# Fitting an antibody to a DUF961 protein

A phenylalanine sits on one strand of our target, a DUF961 domain-containing protein from Eubacteriales. With an aspartate next door, it offers an antibody a greasy ring and a negative charge side by side.

The target sequence: MLKLNQLIIDAPATVGDHFRFLGFKPAYEYANGQPTQKIKGYRCEVVMLDRGYSTLYVTVPQAPENLAFDSPVVVKDLVLKAYVISGKCRIVATASSIEALTVE

The starting antibody Fv: VH: QLQLQESGPGLVKPSETLTLTCTVSGGSISIKGYYWVWIRQPPGKGLEWIGHIFSSGRTKYNPSLKSRVTVSVDTSKNQFSLKLNSVAATDTALYYCARFSYFTSEGDGIIWGQGTLVTVSS VL: QSALTQPASVSGSPGQSITISCTGTSSEIGRYNLVSWYQQHPGKAPELMIYKTSERASGVSDRFSGSKSGNTASLTISGLQAEDEADYYCSSLARGGIYVFGGGTKLTVL

This is the structural model for those sequences.
């Protein structure tokens, strides 16, 4: 039986490829439903211009400290995975980096 | 529990430099994703953002104060500081340090210090 | 102007509801949900009440609610009590990462 997390999600078709950056915070590893002190990456808040400025949370391994609030960005190697957790579908996004979009 | 405490002189003469220090306890100033902020409130008036600094040393300042203000961080002492040059009577205010994040779901985005009154008087 | 616009004062009687407005530009308020509301009693530091436009800070009574329409954010306080008498400030993170405050609203409970 095909499981939801086995789907290959076309990220540009699902969320577009035009983003603006808002900010980020540490993302911690969880154990037994509780956050540990181990940072697994950085959870970034971007808005999807092709989806009415809806928010997408993307976890990256390195903190994007040089990005400005409300700046255009590229989300490199964006991967979307779907899970069912507690009866609700949840989309998890990861990327290798979020980088400033220099002139088109 | 993260706590912030301002320290510095309560009285400064006109044309001198005001220097304030904020000591951070219960957490690291080097944690990424937060701003370390100076805000002031003149007597009987509203709050005015002065500027902020990231752990990386990158700064942003209120354009009206930018020519006179410097904010810096000292990670070895877990502190950040405000330097305001060429003070005048209009710089008399209650000065707060704060940590804030515009990206939090839990409502812990801004943590304020106690405030310290600075009077500029000749 | 780089300040958000709030009424200078509002008043209400115990048990009533009041609303405090906070108006800015689309880059200050309208585009994103990043408005915060602070309560300040005399001699004390500001205390966060609402963040992300409508989320209550931990420990804040459900008598406090936040909303937004266009470029105007609103703080509503229902069931007014004497201890609600304070100064109220809105703030937002605006263009270029600049943080802006409203001028403050003095709430009087009569």
């Amino acid at each position: 039986m095909l499981k939801l997390n086995q789907l290959i999600i076309d990220a540009p078709a699902t969320v577009g490829d035009h983003f603006r950056f808002l900010g980020f915070k540490p993302a911690y590893e969880y154990a037994n439903g509780q956050p540990t002190q181990k940072i697994k990456g950085y959870r970034c808040e971007v808005v999807m211009l092709d989806r009415g400025y809806s928010t997408l949370y993307v976890t990256v391994p390195q903190a994007p400290e040089n990005l400005a609030f409300d700046s255009p960005v590229v989300v490199k190697d964006l991967v979307l995975k779907a899970y069912v957790i507690s009866g609700k579908c949840r989309i998890v996004a990861t990327a290798s980096s979020i980088e400033a979009l220099t002139v088109e | 529990q993260l706590q912030l405490q301002e320290s510095g002189p309560g009285l400064v003469k006109p044309s001198e430099t005001l220097t304030l220090t904020c000591t951070v306890s219960g957490g690291s100033i080097s944690i990424k994703g937060y701003y370390w902020v100076w805000i002031r409130q003149p007597p009987g008036k509203g709050l005015e953002w002065i500027g902020h600094i990231f752990s990386s040393g990158r700064t942003k300042y209120n354009p009206s104060l930018k020519s006179r203000v410097t904010v810096s961080v000292d990670t070895s002492k877990n502190q950040f500081s405000l330097k305001l040059n060429s003070v005048a009577a209009t710089d008399t205010a209650l000065y707060y340090c704060a940590r804030f994040s515009y990206f939090t779901s839990e409502g812990d985005g801004i943590i304020w210090g106690q405030g310290t009154l600075v009077t500029v008087s000749s | 102007q780089s300040a958000l616009t709030q009424p200078a004062s509002v008043s209400g009687s115990p048990g009533q509801s009041i609303t405090i407005s906070c108006t800015g530009t689309s880059s200050e308020i309208g585009r994103y949900n990043l408005v915060s509301w602070y309560q300040q009693h005399p001699g004390k530091a500001p205390e966060l009440m609402i963040y992300k436009t409508s989320e209550r800070a931990s420990g804040v009574s459900d008598r406090f609610s936040g909303s937004k329409s266009g470029n105007t954010a609103s703080l509503t306080i229902s069931g007014l009590q004497a201890e609600d008498e304070a100064d109220y400030y809105c703030s937002s993170l605006a263009r270029g990462g600049i943080y802006v405050f409203g001028g403050g609203t003095k709430l009087t409970v009569l």

Every structure and binding outcome here is computed rather than measured. Residues are numbered sequentially along each chain.

That ring is target F69, and light-chain Y32, L34 and L93 gather around it with heavy-chain Y102. Elsewhere, heavy-chain K32 forms a salt bridge with target E65, and heavy-chain E106 forms one with target K25. This design is our first lead.

## 1. Heavy-chain K32Y/G33I/F103L, light-chain G96L

Introduced into the current lead, these changes produce a large loss in predicted binding. The model cannot place the candidate reliably, so its contacts are unknown. Tyrosine lacks the charge heavy-chain K32 offers target E65, and leucine probably covers less than the heavy-chain F103 ring, which spans target F24, K25, R43, E45 and Y57.

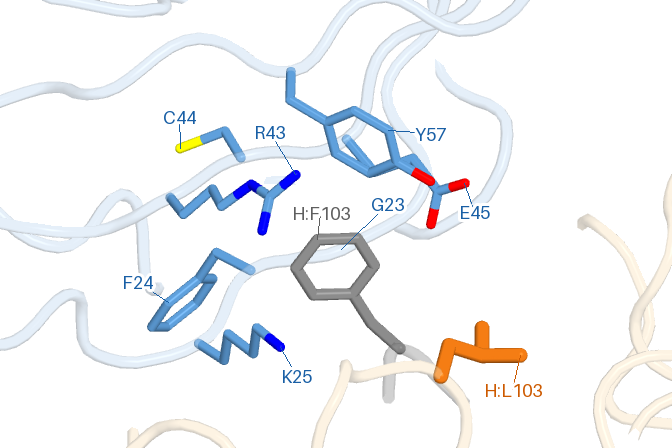
Heavy-chain F103L overlaid on the earlier pose, with the old side chain gray, the new one orange, and target residues including F24, K25 and Y57 blue. The close-ups each come from a single predicted structure, whose polar contacts are dashed; some don't hold up in repeat predictions, and the text doesn't count them.

## 2. Heavy-chain I31W/K32A, light-chain G97Y

Here's my read on this prediction: probably a loss in affinity. No dependable binding geometry emerges. Alanine cannot reproduce heavy-chain K32's salt bridge, and tryptophan may be too bulky where heavy-chain I31 rests against target P26.

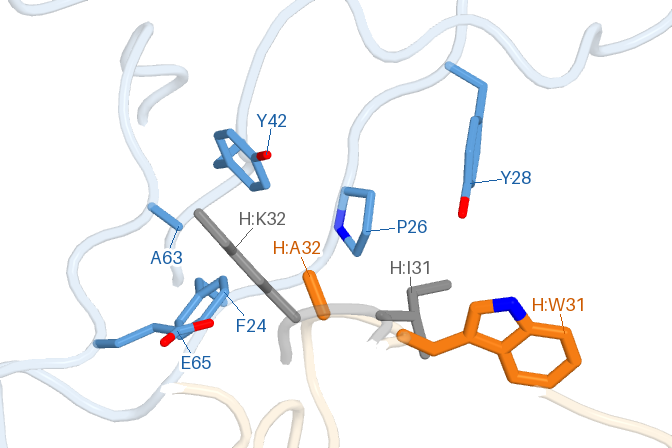
Heavy-chain I31W/K32A with target F24, P26 and E65.

## 3. Heavy-chain Y102F/F103W, light-chain A94L

On this prediction, the changes would make binding about the same, so the lead stays. Heavy-chain F102 keeps target G23 and F69 and adds L22, but heavy-chain W103 only grazes target E45. Gains elsewhere, including a hydrogen bond from heavy-chain R58 to the target L67 backbone, may offset that lost packing.

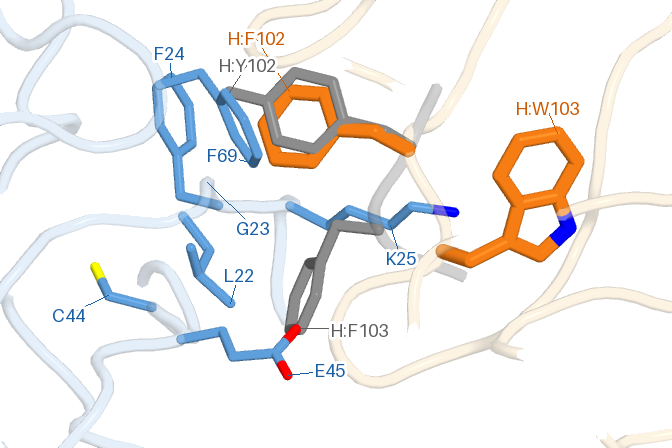
Heavy-chain Y102F/F103W with target L22, E45 and F69.

## 4. Heavy-chain K32V/G33I/R58K, light-chain Y32L

The model suggests that this set leaves affinity far lower than before, with no trustworthy placement. In the lead, light-chain Y32 nestles among target L22, V47, Y53 and F69 while hydrogen-bonding to target D70. Leucine keeps the grease but has neither ring nor hydroxyl, and heavy-chain K32V removes a useful-looking charge too.

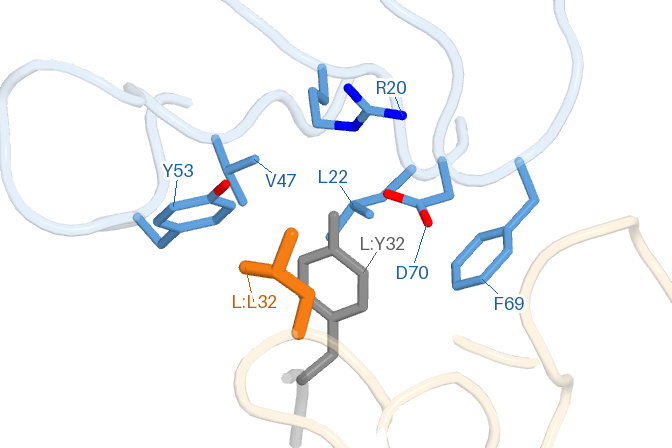
Light-chain Y32L overlaid on the earlier pose, beside target V47, Y53 and D70.

## 5. Heavy-chain S56H/S105H, light-chain A94L

Relative to the current lead, these changes make the predicted interaction weaker. Heavy-chain H56 gains a hydrogen bond to the target E65 backbone, while the other new side chains only brush the target. Meanwhile light-chain Y32 loses target L22 and heavy-chain Y102 loses target G23, which may outweigh the gain.

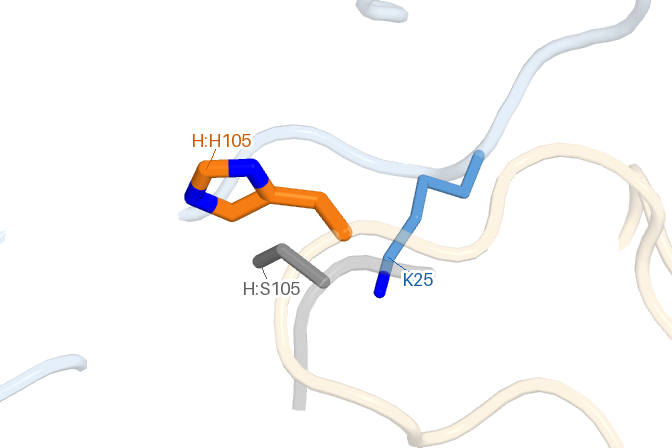
Heavy-chain S105H with target K25.

## 6. Heavy-chain R58T/T104I, light-chain Y32H/N33T

It would seem that this combination leaves predicted affinity lower. Light-chain H32 preserves the hydrogen bond to target D70, but its smaller ring gives up target L22, Y53 and F69. Heavy-chain T58 also drops arginine's bond to the target E65 backbone. New packing between heavy-chain I104 and target E45 apparently cannot compensate.

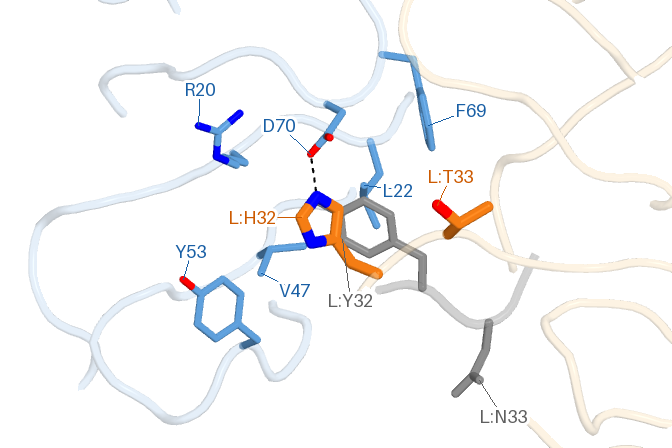
Light-chain Y32H/N33T with target V47, Y53 and D70.

## 7. Heavy-chain I31Y/R58K/S105Y, light-chain Y32W

Introduced into the current lead, these changes produce a steep drop in predicted binding. The modelled complex is too uncertain to read. Tryptophan at light-chain 32 may crowd the tyrosine's niche and miss target D70, though any of the heavy-chain changes could contribute.

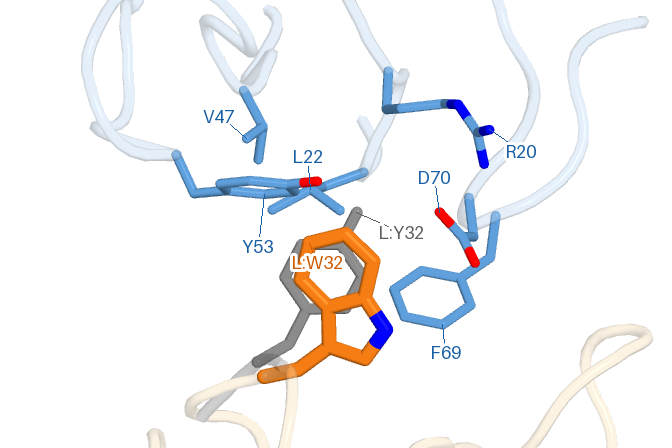
Light-chain Y32W with target L22, Y53 and D70.

## 8. Heavy-chain K32Y/Y102W/F103K

My read on this trio: probably a large loss in predicted affinity. The model finds no convincing fit. Heavy-chain F103K puts a positive charge where a ring lay against target K25 and R43, inviting repulsion, while heavy-chain K32Y removes the charge paired with target E65.

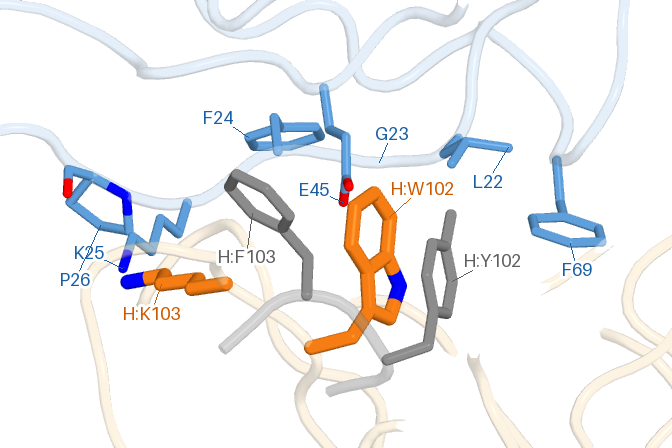
Heavy-chain Y102W/F103K overlaid on the earlier pose, beside target K25, E45 and F69.

## 9. Heavy-chain G33A/R58S, light-chain Y32W

On this prediction, the changes would make binding much weaker. Without a reliable structure, the reasons are guesses. Serine is probably too short to replace heavy-chain R58 at the target E65 backbone, and light-chain Y32 again loses its hydroxyl. Heavy-chain G33, just within reach of target F24, may have little room to grow.

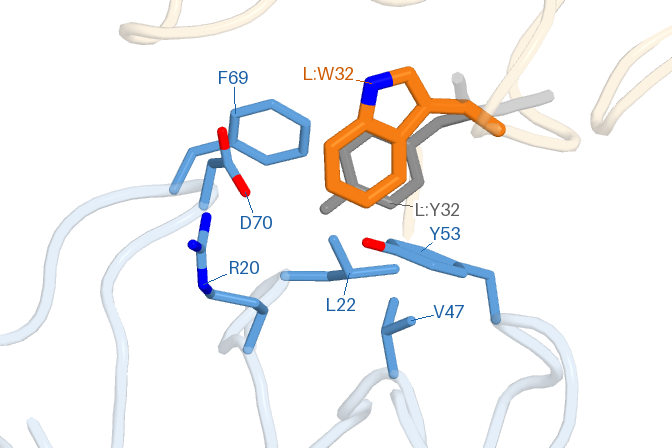
Light-chain Y32W with target V47, F69 and D70.

## 10. Heavy-chain G33R/S56T, light-chain Y32A/G96S

The model suggests that these changes leave affinity far lower, and it cannot settle on an arrangement. Alanine removes nearly everything light-chain Y32 presents to the target. Replacing glycines in both chains may also restrict the shapes their loops can adopt.

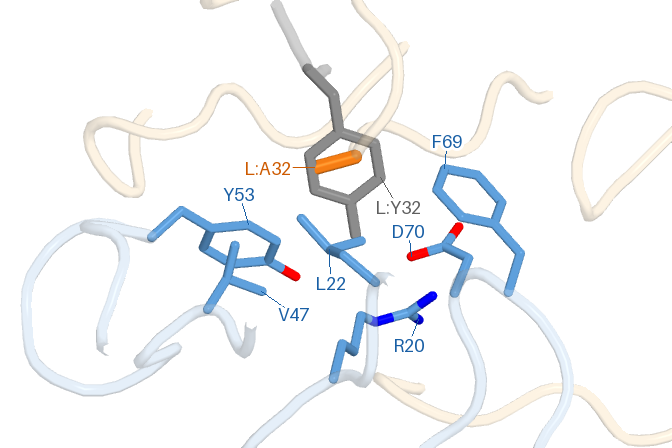
Light-chain Y32A with target L22, V47 and Y53.

## 11. Heavy-chain S55H/R58N, light-chain L93M/G96L

Relative to the current lead, this set makes the computed interaction weaker. Light-chain M93 still leans on target F69, and heavy-chain H55 picks up target F24. However, heavy-chain N58 loses the bond to the target E65 backbone and light-chain L96 finds no lasting partner, so the trade looks unfavorable.

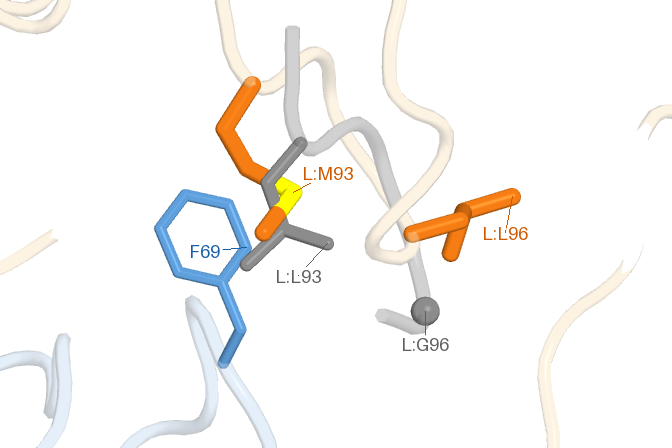
Light-chain L93M/G96L with target F69.

## 12. Heavy-chain Y102F/E106I, light-chain Y32M/L93W

It would seem that these changes leave modelled affinity lower. Heavy-chain I106 forfeits the salt bridge to target K25, and light-chain M32 merely skims target F69 and D70. Light-chain W93 does stay against target F69. Greasier side chains appear to be poor substitutes where the target offers charged partners.

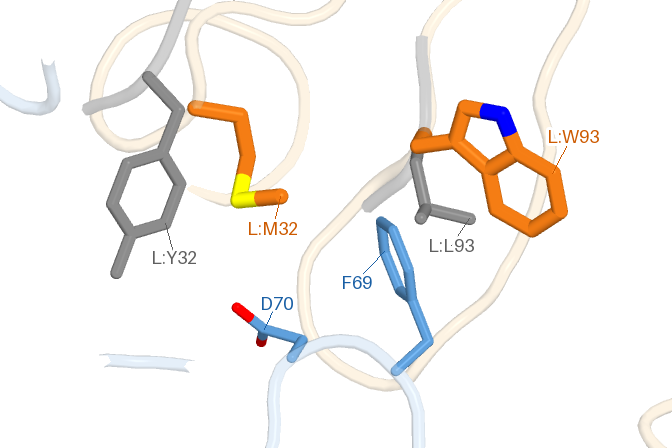
Light-chain Y32M/L93W with target F69 and D70, the old binder overlaid on the new pose.

## 13. Heavy-chain Y102D/F103L/S105G

Introduced into the current lead, this trio produces a loss in predicted binding. The loop swaps partners: heavy-chain D102 forms a salt bridge with target K25, while heavy-chain L103 moves to target F69. The new charge pair probably cannot repay the broad coverage of the aromatic rings.

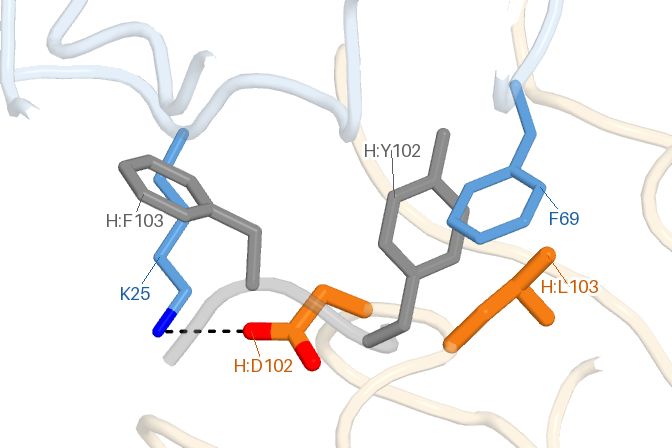
Heavy-chain Y102D/F103L with target K25 and F69, the old binder overlaid on the new pose.

## 14. Heavy-chain F103W/T104F/G107P, light-chain R95S

Here's my read on this set: probably a gain in predicted affinity, and it becomes the current lead. Light-chain S95 hydrogen-bonds to target D70, where arginine had no stable partner. Heavy-chain W103 lies against target L22, G23 and E45, and light-chain K52 gains a salt bridge to that glutamate.

Heavy-chain F104 makes only glancing contact, while heavy-chain P107 stays off the target but may stiffen the loop. No single change can claim the credit; heavy-chain F103W also appears in candidate 3 without a net gain.

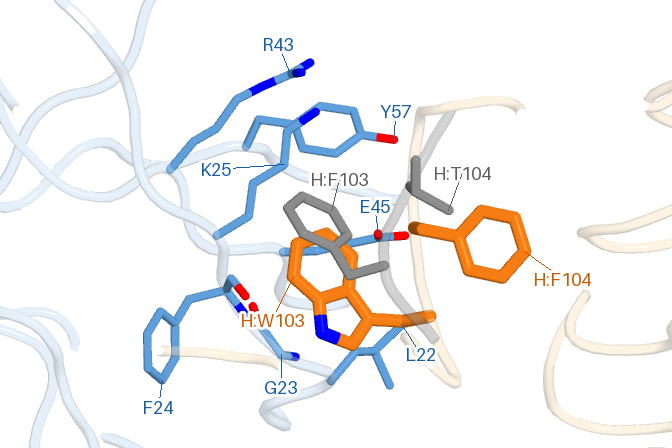
Heavy-chain F103W/T104F with target L22, G23 and E45.

## 15. Heavy-chain S105G, light-chain G97D/I98L

On this prediction, the changes would make binding stronger, and all are carried forward. Light-chain D97 settles against target A68 and hydrogen-bonds to the target F69 backbone. Neighboring light-chain G96 adds its own backbone-to-backbone bond with that residue, while light-chain L98 stays clear.

Heavy-chain G105 surrenders serine's contacts with target R43 and Y57, and the salt bridges to target K25 and E45 disappear. The closer fit along the target strand plausibly outweighs those losses.

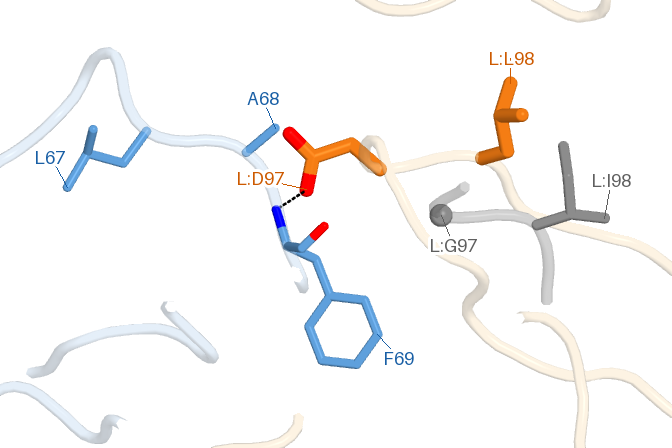
Light-chain G97D/I98L with target L67, A68 and F69.

## 16. Heavy-chain I31T/W103F/F104T, light-chain D97G

The model suggests that these changes leave affinity far lower than before, so the lead holds. In that lead, heavy-chain W103 now hydrogen-bonds to the target F24 backbone, which phenylalanine's ring cannot do, and heavy-chain F104 rests on target Y57. Both interactions go, as do the light-chain bonds to the target F69 backbone, and heavy-chain T31 loosens its hold on target P26. New hydrogen bonds from heavy-chain T104 to target E45 seem insufficient.

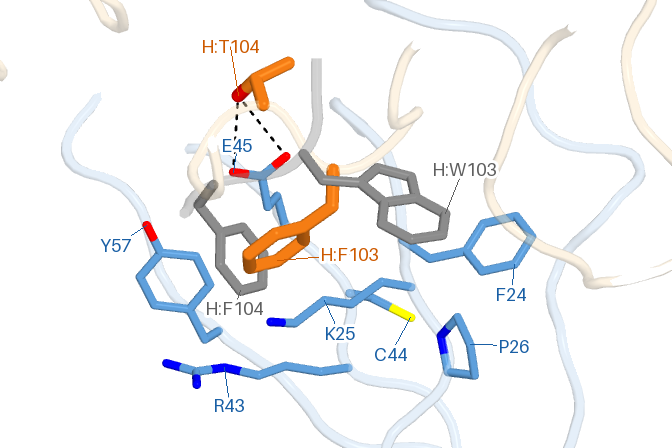
Heavy-chain W103F/F104T with target F24, E45 and Y57.

## 17. Heavy-chain S55I/S56R, light-chain G96V

Relative to the current lead, this set makes the predicted interaction much weaker. Heavy-chain R56 gains a salt bridge to target E65, but light-chain V96 loses the backbone bond to target F69, and light-chain S95 loses its bond to target D70. Branched valine may disfavor a loop shape that glycine allows.

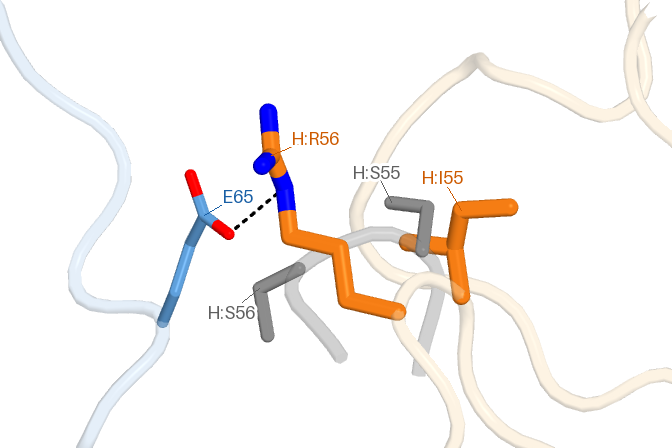
Heavy-chain S55I/S56R with target E65.

## What this target wants

Candidate 15 is the best design overall, with a confidently modelled interface and far better predicted binding than the start. It carries heavy-chain F103W/T104F/S105G/G107P and light-chain R95S/G97D/I98L.

Its sequence: VH: QLQLQESGPGLVKPSETLTLTCTVSGGSISIKGYYWVWIRQPPGKGLEWIGHIFSSGRTKYNPSLKSRVTVSVDTSKNQFSLKLNSVAATDTALYYCARFSYWFGEPDGIIWGQGTLVTVSS VL: QSALTQPASVSGSPGQSITISCTGTSSEIGRYNLVSWYQQHPGKAPELMIYKTSERASGVSDRFSGSKSGNTASLTISGLQAEDEADYYCSSLASGDLYVFGGGTKLTVL

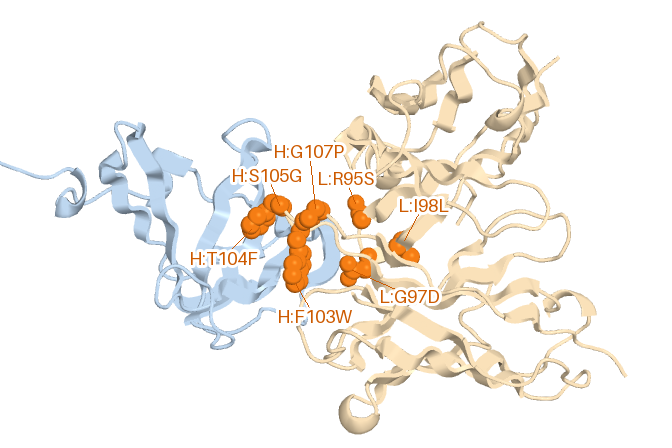
The final complex, with the target pale blue, the binder pale orange, and side chains that differ from the start as orange spheres.

The predictions favor surrounding target F69 with hydrophobic side chains while hydrogen-bonding to its backbone and to target D70. On the light chain, that means tyrosine at 32, leucines at 34 and 93, small polar serine at 95, glycine at 96 and aspartate at 97.

On the heavy chain, they favor large aromatics at 103 and 104 for target F24, K25 and Y57, and hydrophobic I31 for target P26. Long, basic heavy-chain K32 and R58 suit the charge of target E65 and the nearby backbone.

They disfavor replacing light-chain Y32 or heavy-chain K32 and R58, and adding side chains at heavy-chain G33 or light-chain G96. Those changes always come bundled with others, so individual blame remains an inference. A new salt bridge also looks like a poor bargain when it comes with lost aromatic packing or lost backbone hydrogen bonds.